Q: The target is Arabidopsis thaliana GNAT10, a chloroplast N-acetyltransferase: CASTESLTSLTQNNAAEIELKYLVSQHGWDVRRLNRDDEDEIRRVSLVQAEAFHIPLALFDDFFFMFFQAEVLSALLYKLKNSPPDRYACLVAEQTSETETLSSSSVVGVVDVTAQTESSVLRYFPGVEEYLYVSGLAVSKSQRRKKMASTLLKACDVLCYLWGFKLLALRAYEDDAAARNLYSNAGYSVVETDPLWTSTWIGRKRRVLMSKRFS

The starting antibody Fv is: VH: EVQLVESGGGLVQPGGSLRLSCAASGFTFSDYYIHWVRQAPGKGLEWVAYISSSGSYTYYADSVKGRFTISADTSKNTAYLQMNSLRAEDTAVYYCAREWELPDAFDIWGQGTLVTVSS VL: DIQMTQSPSSLSASVGDRVTITCRASQSIYSYLAWYQQKPGKAPKLLIYAASSLQSGVPSRFSGSRSGTDFTLTISSLQPEDFATYYCQQSYSTPYTFGQGTKVEIK

Predicted structure:
Amino acid sequence: CASTESLTSLTQNNAAEIELKYLVSQHGWDVRRLNRDDEDEIRRVSLVQAEAFHIPLALFDDFFFMFFQAEVLSALLYKLKNSPPDRYACLVAEQTSETETLSSSSVVGVVDVTAQTESSVLRYFPGVEEYLYVSGLAVSKSQRRKKMASTLLKACDVLCYLWGFKLLALRAYEDDAAARNLYSNAGYSVVETDPLWTSTWIGRKRRVLMSKRFS
Amino acid sequence: EVQLVESGGGLVQPGGSLRLSCAASGFTFSDYYIHWVRQAPGKGLEWVAYISSSGSYTYYADSVKGRFTISADTSKNTAYLQMNSLRAEDTAVYYCAREWELPDAFDIWGQGTLVTVSS
Amino acid sequence: DIQMTQSPSSLSASVGDRVTITCRASQSIYSYLAWYQQKPGKAPKLLIYAASSLQSGVPSRFSGSRSGTDFTLTISSLQPEDFATYYCQQSYSTPYTFGQGTKVEIK
């Protein structure tokens, strides 16, 4: 009952900013914006992101992980400080609980959403002046987090609607079939791979641009 | 072979109770959500409830909330629907179905079990 | 709750015909839509997921498409085994909801 009041009561009019506690509450996951006033939550989010994207080293891995996490945290703080609230959001997923505390320790998944105007994307979409870019999708190493990624992506759809954007975009590595299947099943379509003039001959993995358009 | 088999349907008087079972085989039960969907005679499909793969999260349609309880026993690969305070409008074939996180669709359904609520 | 409005409620067609069934959502559900086929006395069978993706084992004559909140199931060349009732279903938000069904009958 409490979850229905936050979404249903806010969807009816022209408020420039709709304050929603939870963007999506489904399948045992609650997705909301990161609380920028909660230092513990910000650190937890940076840990989730760092664990997802860290490339382990053979020696001194714990030491280098600390520096990597610090870089991730620094980037997150920069975005929170320097981005308008209707052009950037860090979305966090946590388990739904009747009795849980408000502790940031419950955050187990994250995704970033940023308004962008890069010509490398817009050239494929005549008449579109800006889009939302989805990046940094990361889930904790929980065995039970299968629906978490799709719920985070559903929350990106809701935010796209609330901010008035018509286009979501992201990039996935061409050879990452699991990620491409995840995004494809969430309604994203491949737009283009642009390998030649982007200098892929240095051995970098190619990425594909994927997009999801709304009417 | 992946399958779901429902059992426990039958004739019951209004106000009565029944417990339906949904036995799963051929897949890892804990990797999927289990749903109950019902179909009244000659009518369309109506979603009833789900239970998460861990058994920790349940959600119910308003028409059955407070009267029906969904549960699971992962050691038996079986989900259950306890139906209390049954009404004539609960008369339907009850299907269990599994949901994969992606593509968010019911890819395997049981054959259904008939529940008739009649005085 | 998200209402799914399906049309037509029934249609008659001959083997070989192209058949189109539409489903409209009462709000945006993005691509979170599935199509099911149900024959009398049988459980529904998944045909299409994510609005346009064909389920494994489903013949290629079935296809799905989306335009905004309007979704379409197309059977390019109707076969005798395709006479059934078809349902759309949104999976964007609980409670999940189905269209009222479209019965496809032999002419």
């Amino acid at each position: 009952c409490a979850s229905t009041e936050s979404l249903t009561s806010l969807t009816q009019n022209n408020a420039a900013e709709i304050e929603l506690k939870y963007l999506v509450s489904q399948h045992g996951w609650d997705v909301r914006r990161l609380n920028r006033d909660d230092e513990d939550e910000i650190r937890r989010v940076s840990l989730v992101q760092a664990e997802a994207f860290h490339i382990p080293l053979a020696l001194f891995d714990d030491f280098f992980f600390m520096f990597f996490q610090a870089e991730v945290l620094s980037a997150l703080l920069y975005k929170l400080k320097n981005s308008p609230p209707d052009r950037y959001a860090c979305l966090v997923a946590e388990q739904t609980s009747e009795t849980e505390t408000l502790s940031s320790s419950s955050v187990v998944g994250v995704v970033d959403v940023t308004a962008q105007t890069e010509s490398s994307v817009l050239r494929y979409f005549p008449g579109v002046e800006e889009y939302l870019y989805v990046s940094g999708l990361a889930v904790s190493k929980s065995q039970r987090r299968k629906k978490m990624a799709s719920t985070l992506l559903k929350a990106c759809d809701v935010l796209c609607y609330l901010w008035g954007f018509k286009l979501l975009a992201l990039r996935a590595y061409e050879d990452d079939a699991a990620a491409r299947n995840l995004y494809s099943n969430a309604g994203y379509s491949v737009v283009e791979t642009d390998p030649l003039w982007t200098s892929t001959w240095i051995g970098r993995k190619r990425r594909v641009l994927m997009s999801k358009r709304f009417s | 072979e992946v399958q779901l088999v429902e059992s426990g349907g039958g004739l019951v008087q209004p106000g009565g109770s029944l417990r339906l079972s949904c036995a799963a085989s051929g897949f890892t039960f804990s990797d999927y959500y289990i749903h109950w969907v019902r179909q009244a005679p000659g009518k369309g499909l109506e979603w009833v409830a789900y239970i998460s793969s861990s058994g920790s999260y349940t959600y119910y349609a308003d028409s059955v909330k407070g009267r029906f309880t969904i549960s699971a026993d992962t050691s038996k690969n079986t989900a259950y629907l306890q139906m209390n305070s049954l009404r004539a409008e609960d008369t339907a074939v009850y299907y269990c179905a599994r949901e994969w996180e992606l593509p968010d669709a019911f890819d395997i359904w049981g054959q259904g079990t008939l529940v008739t609520v009649s005085s | 709750d998200i209402q799914m409005t399906q049309s037509p409620s029934s249609l008659s067609a001959s083997v070989g015909d192209r058949v189109t069934i539409t489903c409209r959502a009462s709000q945006s559900i993005y691509s979170y839509l599935a199509w099911y086929q149900q024959k009398p006395g049988k459980a529904p069978k998944l045909l299409i997921y994510a609005a346009s993706s064909l389920q494994s084992g489903v013949p290629s004559r079935f296809s799905g498409s989306r335009s905004g909140t309007d979704f379409t199931l197309t059977i390019s060349s109707l076969q005798p085994e395709d006479f059934a009732t078809y349902y759309c279903q949104q999976s964007y938000s609980t409670p999940y909801t189905f269209g009222q069904g479209t019965k496809v009958e032999i002419k």

Which site are we considering?

A: A largely helical surface around target residues R144 to Y161 and L182 to G187, together with Q26 to G28 and K212 to F214. Numbering is sequential along each chain. All structures, and all verdicts on binding, are computed rather than measured.

Q: With the starting antibody as the template, what does light-chain Y30->S/S91->Y/S93->D do?

A: The template has no reliable placement on the target, so the original contacts are unknown. Predicted binding stays just as poor, and the variant cannot be placed either.

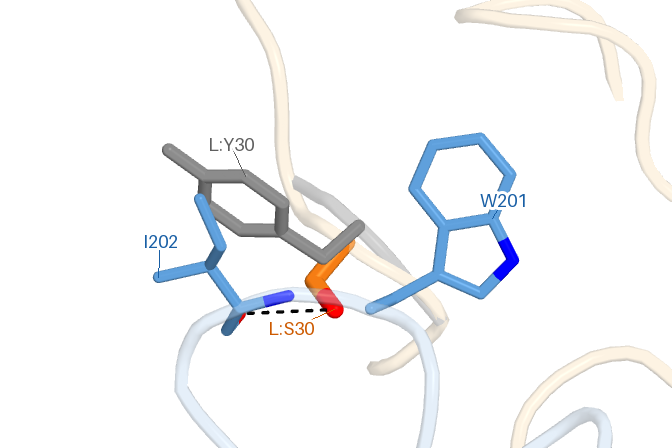
Light-chain Y30->S near target W201 and I202, with the old binder overlaid on the new pose, the old side chain gray, the new one orange and target residues blue. In every panel, a dashed line is a polar contact in that particular model; the text goes by what most predictions agree on, which may be fewer bonds.

Q: And light-chain Y30->S/S91->Y alone?

A: The prediction is equally poor. Removing a tyrosine from CDR-L1 and adding one to CDR-L3 defines no interface.

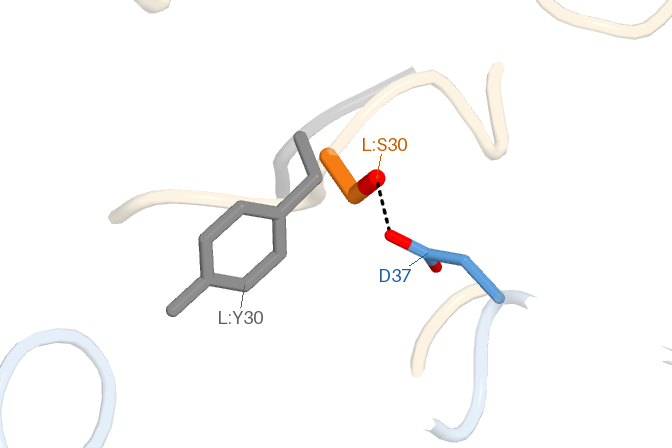
Light-chain Y30->S near target D37, with the old binder overlaid on the new pose.

Q: What about heavy-chain Y59->S with light-chain Y30->S?

A: Trading both rings for small hydroxyl side chains brings no predicted change, and the docking remains uncertain.

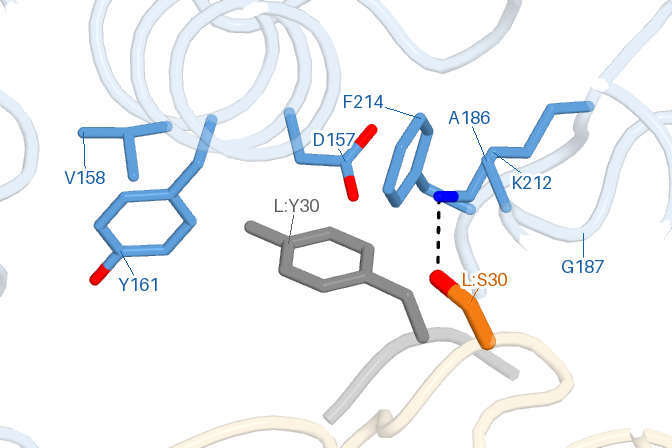
Light-chain Y30->S near target D157, Y161 and F214.

Q: Does an acid, light-chain Y30->D, behave differently?

A: It is predicted to fare as poorly as the template, with no dependable contacts to interpret.

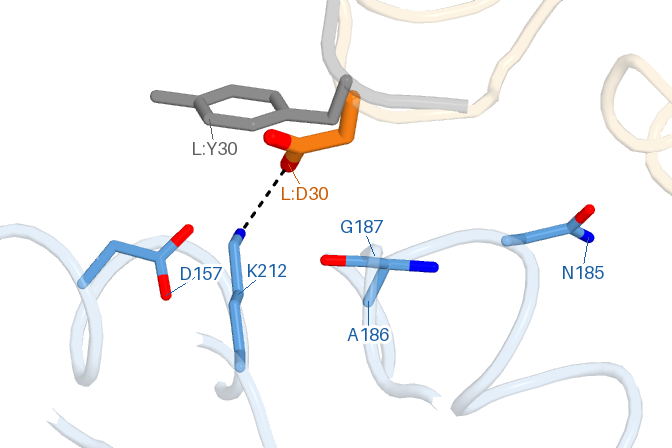
Light-chain Y30->D near target D157, N185 and K212, with the old binder overlaid on the new pose.

Q: How about heavy-chain S30->D with light-chain Y30->S?

A: Predicted binding is again poor and the placement unresolved. This variant nevertheless becomes the template.

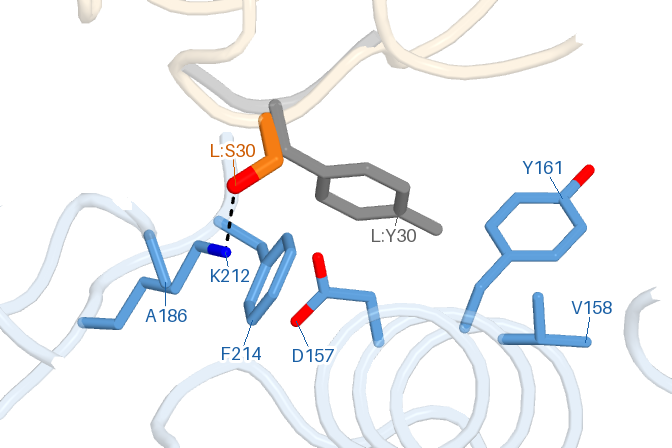
Light-chain Y30->S near target D157, V158 and Y161.

Q: What follows from heavy-chain D30->S/S52->D?

A: Neither old residue has assignable contacts. Moving the acid from CDR-H1 to CDR-H2 leaves predicted binding about level and the pose unsettled, so the template stays.

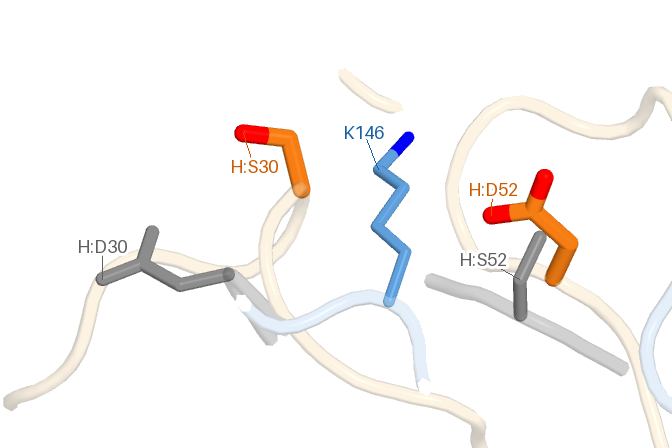
Heavy-chain D30->S/S52->D with target K146.

Q: And heavy-chain D30->S/S53->P/G55->S/S56->G/E101->D?

A: The old contacts are unknown here too. This variant is predicted to bind far more tightly and becomes the template. It has a defined pose, in which heavy-chain D101 in CDR-H3 rests against target R145 and K147 and hydrogen-bonds to the K147 backbone. The other four new residues make no lasting contact. A shorter acid may suit this basic loop, while the proline and relocated glycine may reshape CDR-H2, but their contributions cannot be separated.

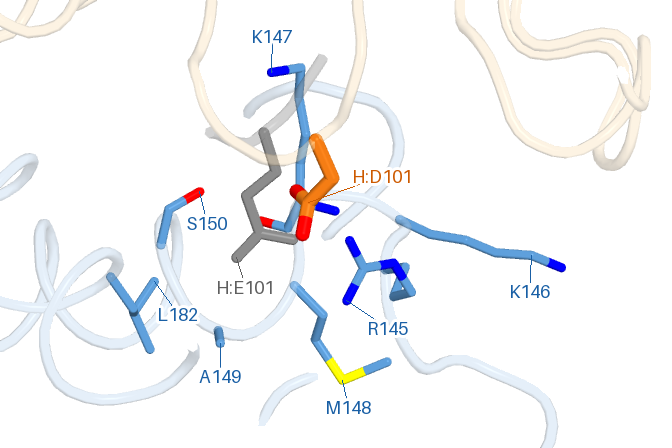
Heavy-chain E101->D beside target R145, K146 and K147.

Q: What does light-chain S28->Y do?

A: This CDR-L1 serine has no consistent target contact. Replacing it gives a large predicted loss, and the template is kept. The antibody can no longer be placed reliably; perhaps the ring is too bulky, though no contacts establish the cause.

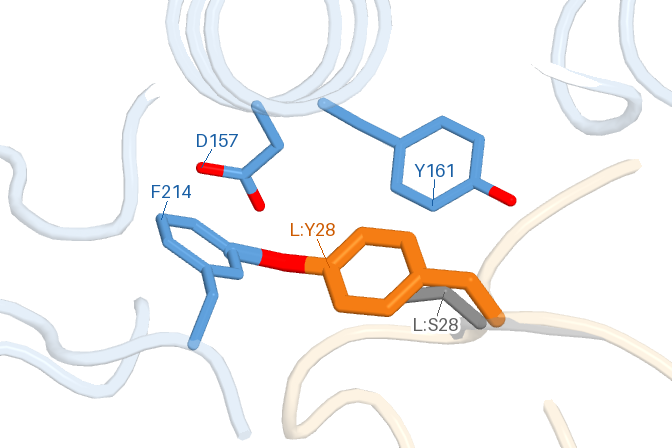
Light-chain S28->Y near target D157, Y161 and F214, with the old binder overlaid on the new pose.

Q: What about heavy-chain S52->D/S54->D/D104->E with light-chain Y92->W/T94->E?

A: Beforehand, heavy-chain S52 has no steady partner, S54 grazes target K146, and D104 forms a salt bridge with target K147. In CDR-L3, light-chain Y92 lies against target K154 and hydrogen-bonds to it through its own backbone, while light-chain T94 brushes target H27.

The mutations are predicted to improve binding greatly and are carried forward. Heavy-chain D52 forms a salt bridge with target K146, which heavy-chain D54 still only grazes, and the longer heavy-chain E104 reaches both target K147 and K154. Light-chain W92 covers target K154, D157 and V158 and adds a backbone hydrogen bond to Q26. Light-chain E94 meets target Q26 and hydrogen-bonds to the H27 backbone.

Charge pairing and a broader ring plausibly help, but no single mutation can be credited. The pose also shifts, bringing heavy-chain P103 against target N185 and breaking hydrogen bonds from heavy-chain Y33 and Y50.

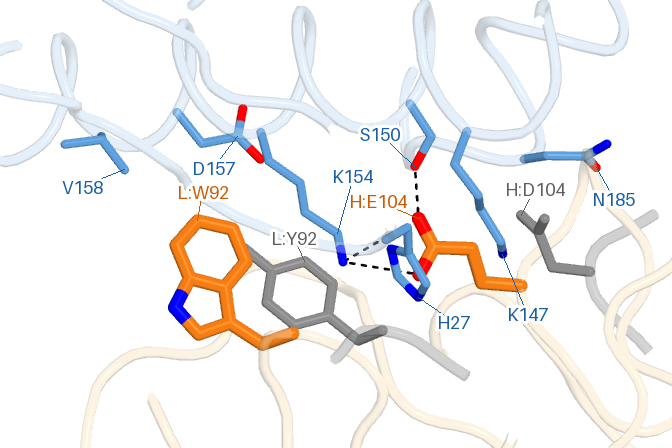
Light-chain Y92->W and heavy-chain D104->E with target K147, K154, D157 and V158.

Q: How does heavy-chain L102->M with light-chain Y32->W fare?

A: The CDR-H3 leucine touches target S150 and L182, and the CDR-L1 tyrosine touches target K154. Predicted binding hardly moves, so the template stands. The methionine adds target A149, L153, N185 and A186; the tryptophan adds target S150, A186 and a hydrogen bond to D157. These richer contacts leave the flat result unexplained.

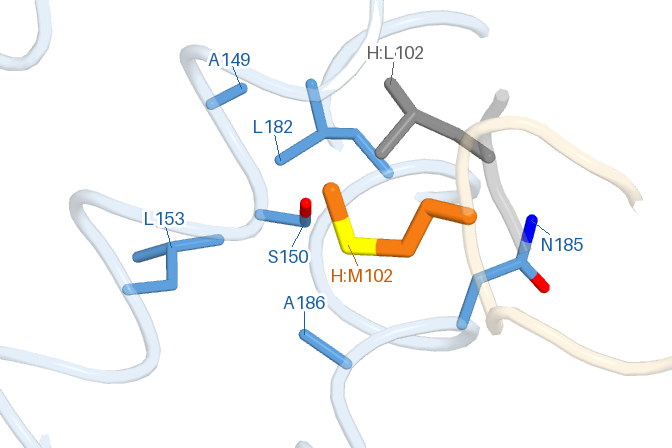
Heavy-chain L102->M among target S150, L153, L182 and N185.

Q: And light-chain A50->H?

A: This CDR-L2 alanine just reaches target S184 and N185. The variant is predicted to bind more weakly and is dropped. Histidine lies along target N185 to G187 and hydrogen-bonds to the A186 backbone, but light-chain S28 and S30 lose contacts with target Y161, and light-chain S30 loses its bond to target K212. The larger side chain may nudge CDR-L1 away.

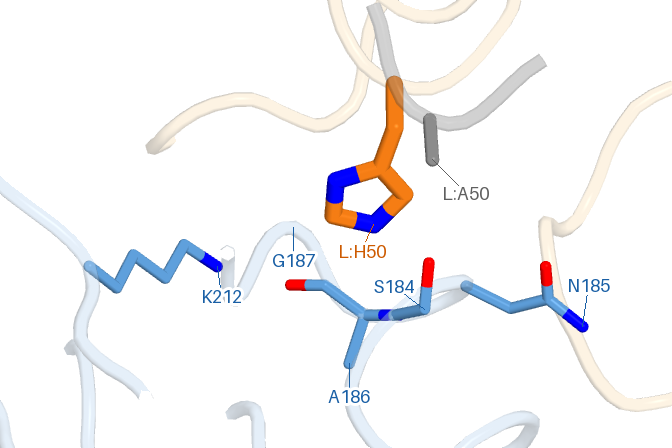
Light-chain A50->H beside target N185, A186 and G187.

Q: What happens with light-chain Q27->S/S93->G/E94->T?

A: The glutamine has no stable contact, the serine skims target Q26, and the glutamate engages target Q26 and H27. Binding is predicted to be much the same, and the template is retained. Threonine gives up the bond to the target H27 backbone, but heavy-chain Y50 gains one to that histidine and light-chain R66 gains one to target Y161, possibly compensating.

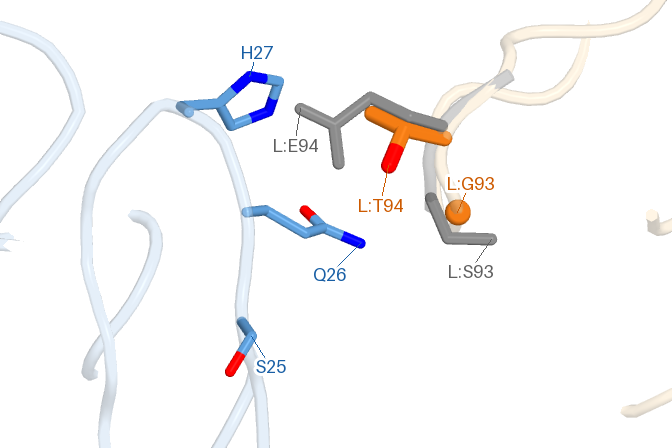
Light-chain S93->G/E94->T near target S25, Q26 and H27.

Q: And light-chain E94->D by itself?

A: This shortens the same glutamate beside target Q26 and H27, with little predicted effect and no change of template. Aspartate hydrogen-bonds to target Q26 and, backbone to backbone, C1. Heavy-chain D31 gains a salt bridge with target R144 while other contacts lapse, suggesting an even trade.

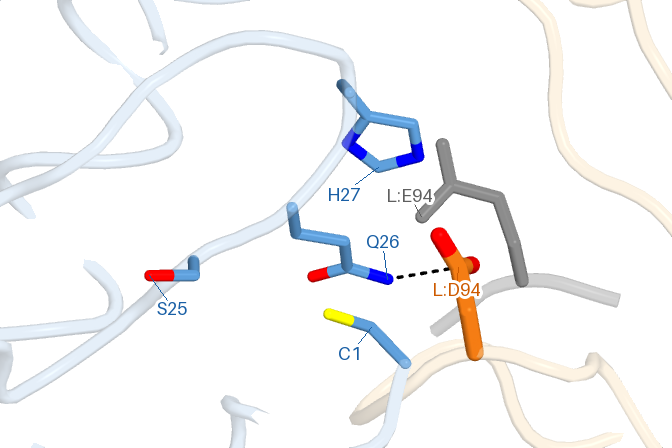
Light-chain E94->D near target C1, Q26 and H27.

Q: What about light-chain S31->T/Y32->W?

A: The serine hydrogen-bonds to target K212 and the A186 backbone, while the tyrosine leans on target K154. The pair gives a predicted gain and enters the template. Threonine keeps both bonds and adds packing against target K212. Tryptophan spans target S150, K154 and A186 and hydrogen-bonds to D157. The extra methyl and larger ring may fill this surface better. However, the same tryptophan brings no predicted gain alongside heavy-chain M102, so threonine may matter, or methionine may mask a benefit.

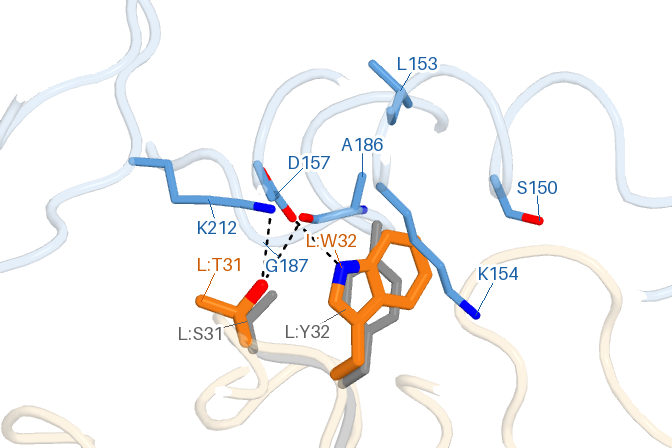
Light-chain S31->T/Y32->W with target K154, D157, A186 and K212.

Q: And light-chain S30->N/W92->D/E94->N?

A: The serine hydrogen-bonds to target D157 and Y161 and touches F214. The tryptophan covers target K154, D157 and V158, and the glutamate meets target Q26 and H27. These mutations are predicted to impair binding severely and are discarded. Light-chain N30 loses both hydrogen bonds, light-chain D92 scarcely reaches the target, and light-chain N94 bonds to target Q26. Losing the ring and putting an acid near target D157 are plausible causes, as are the missing CDR-L1 bonds, but none is isolated.

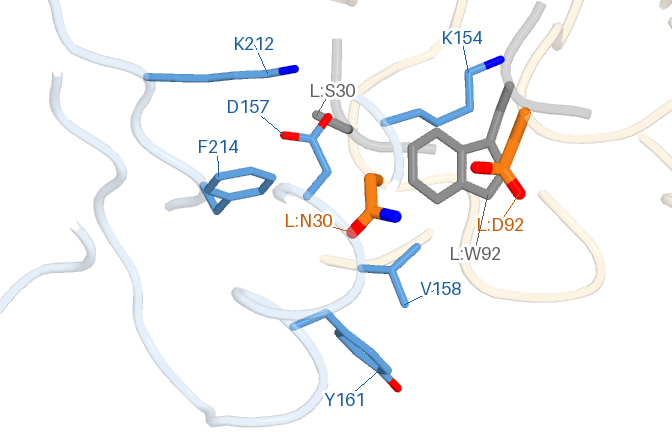
Light-chain S30->N/W92->D near target K154, D157, V158 and Y161.

Q: Which design is best overall?

A: The template that includes light-chain S31->T/Y32->W, predicted to bind far more tightly than the start: VH: EVQLVESGGGLVQPGGSLRLSCAASGFTFSDYYIHWVRQAPGKGLEWVAYIDPDSGYTYYADSVKGRFTISADTSKNTAYLQMNSLRAEDTAVYYCAREWDLPEAFDIWGQGTLVTVSS VL: DIQMTQSPSSLSASVGDRVTITCRASQSISTWLAWYQQKPGKAPKLLIYAASSLQSGVPSRFSGSRSGTDFTLTISSLQPEDFATYYCQQSWSEPYTFGQGTKVEIK

It carries heavy-chain S52->D/S53->P/S54->D/G55->S/S56->G/E101->D/D104->E and light-chain Y30->S/S31->T/Y32->W/Y92->W/T94->E, and its interface is modelled with confidence.

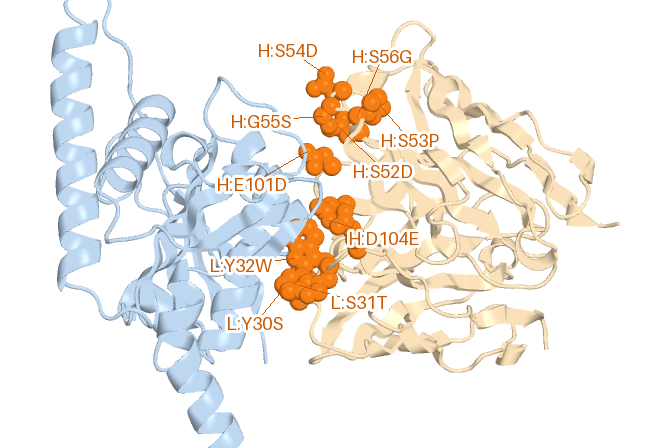
The final complex, with the target pale blue, the binder pale orange and side chains that differ from the start as orange spheres.

Q: So what does this target want from a binder?

A: The predictions favor acids facing target R144, K146, K147 and K154, supplied by heavy-chain D52, E99, D101 and E104. They favor broad rings at light-chain 32 and 92 over the helix around target K154, and small hydroxyl side chains at light-chain 30 and 31 to bond with target D157 and K212. A hydrophobic residue at heavy-chain 102 lies against target L182 and A186. Most of these preferences are inferred from combined mutations and modelled contacts.

Light-chain 94 appears tolerant of glutamate, aspartate or threonine. The predictions argue against bulk at light-chain 28 or 50, even where it adds local contacts, and against giving up the light-chain W92 packing and S30 hydrogen bonds together.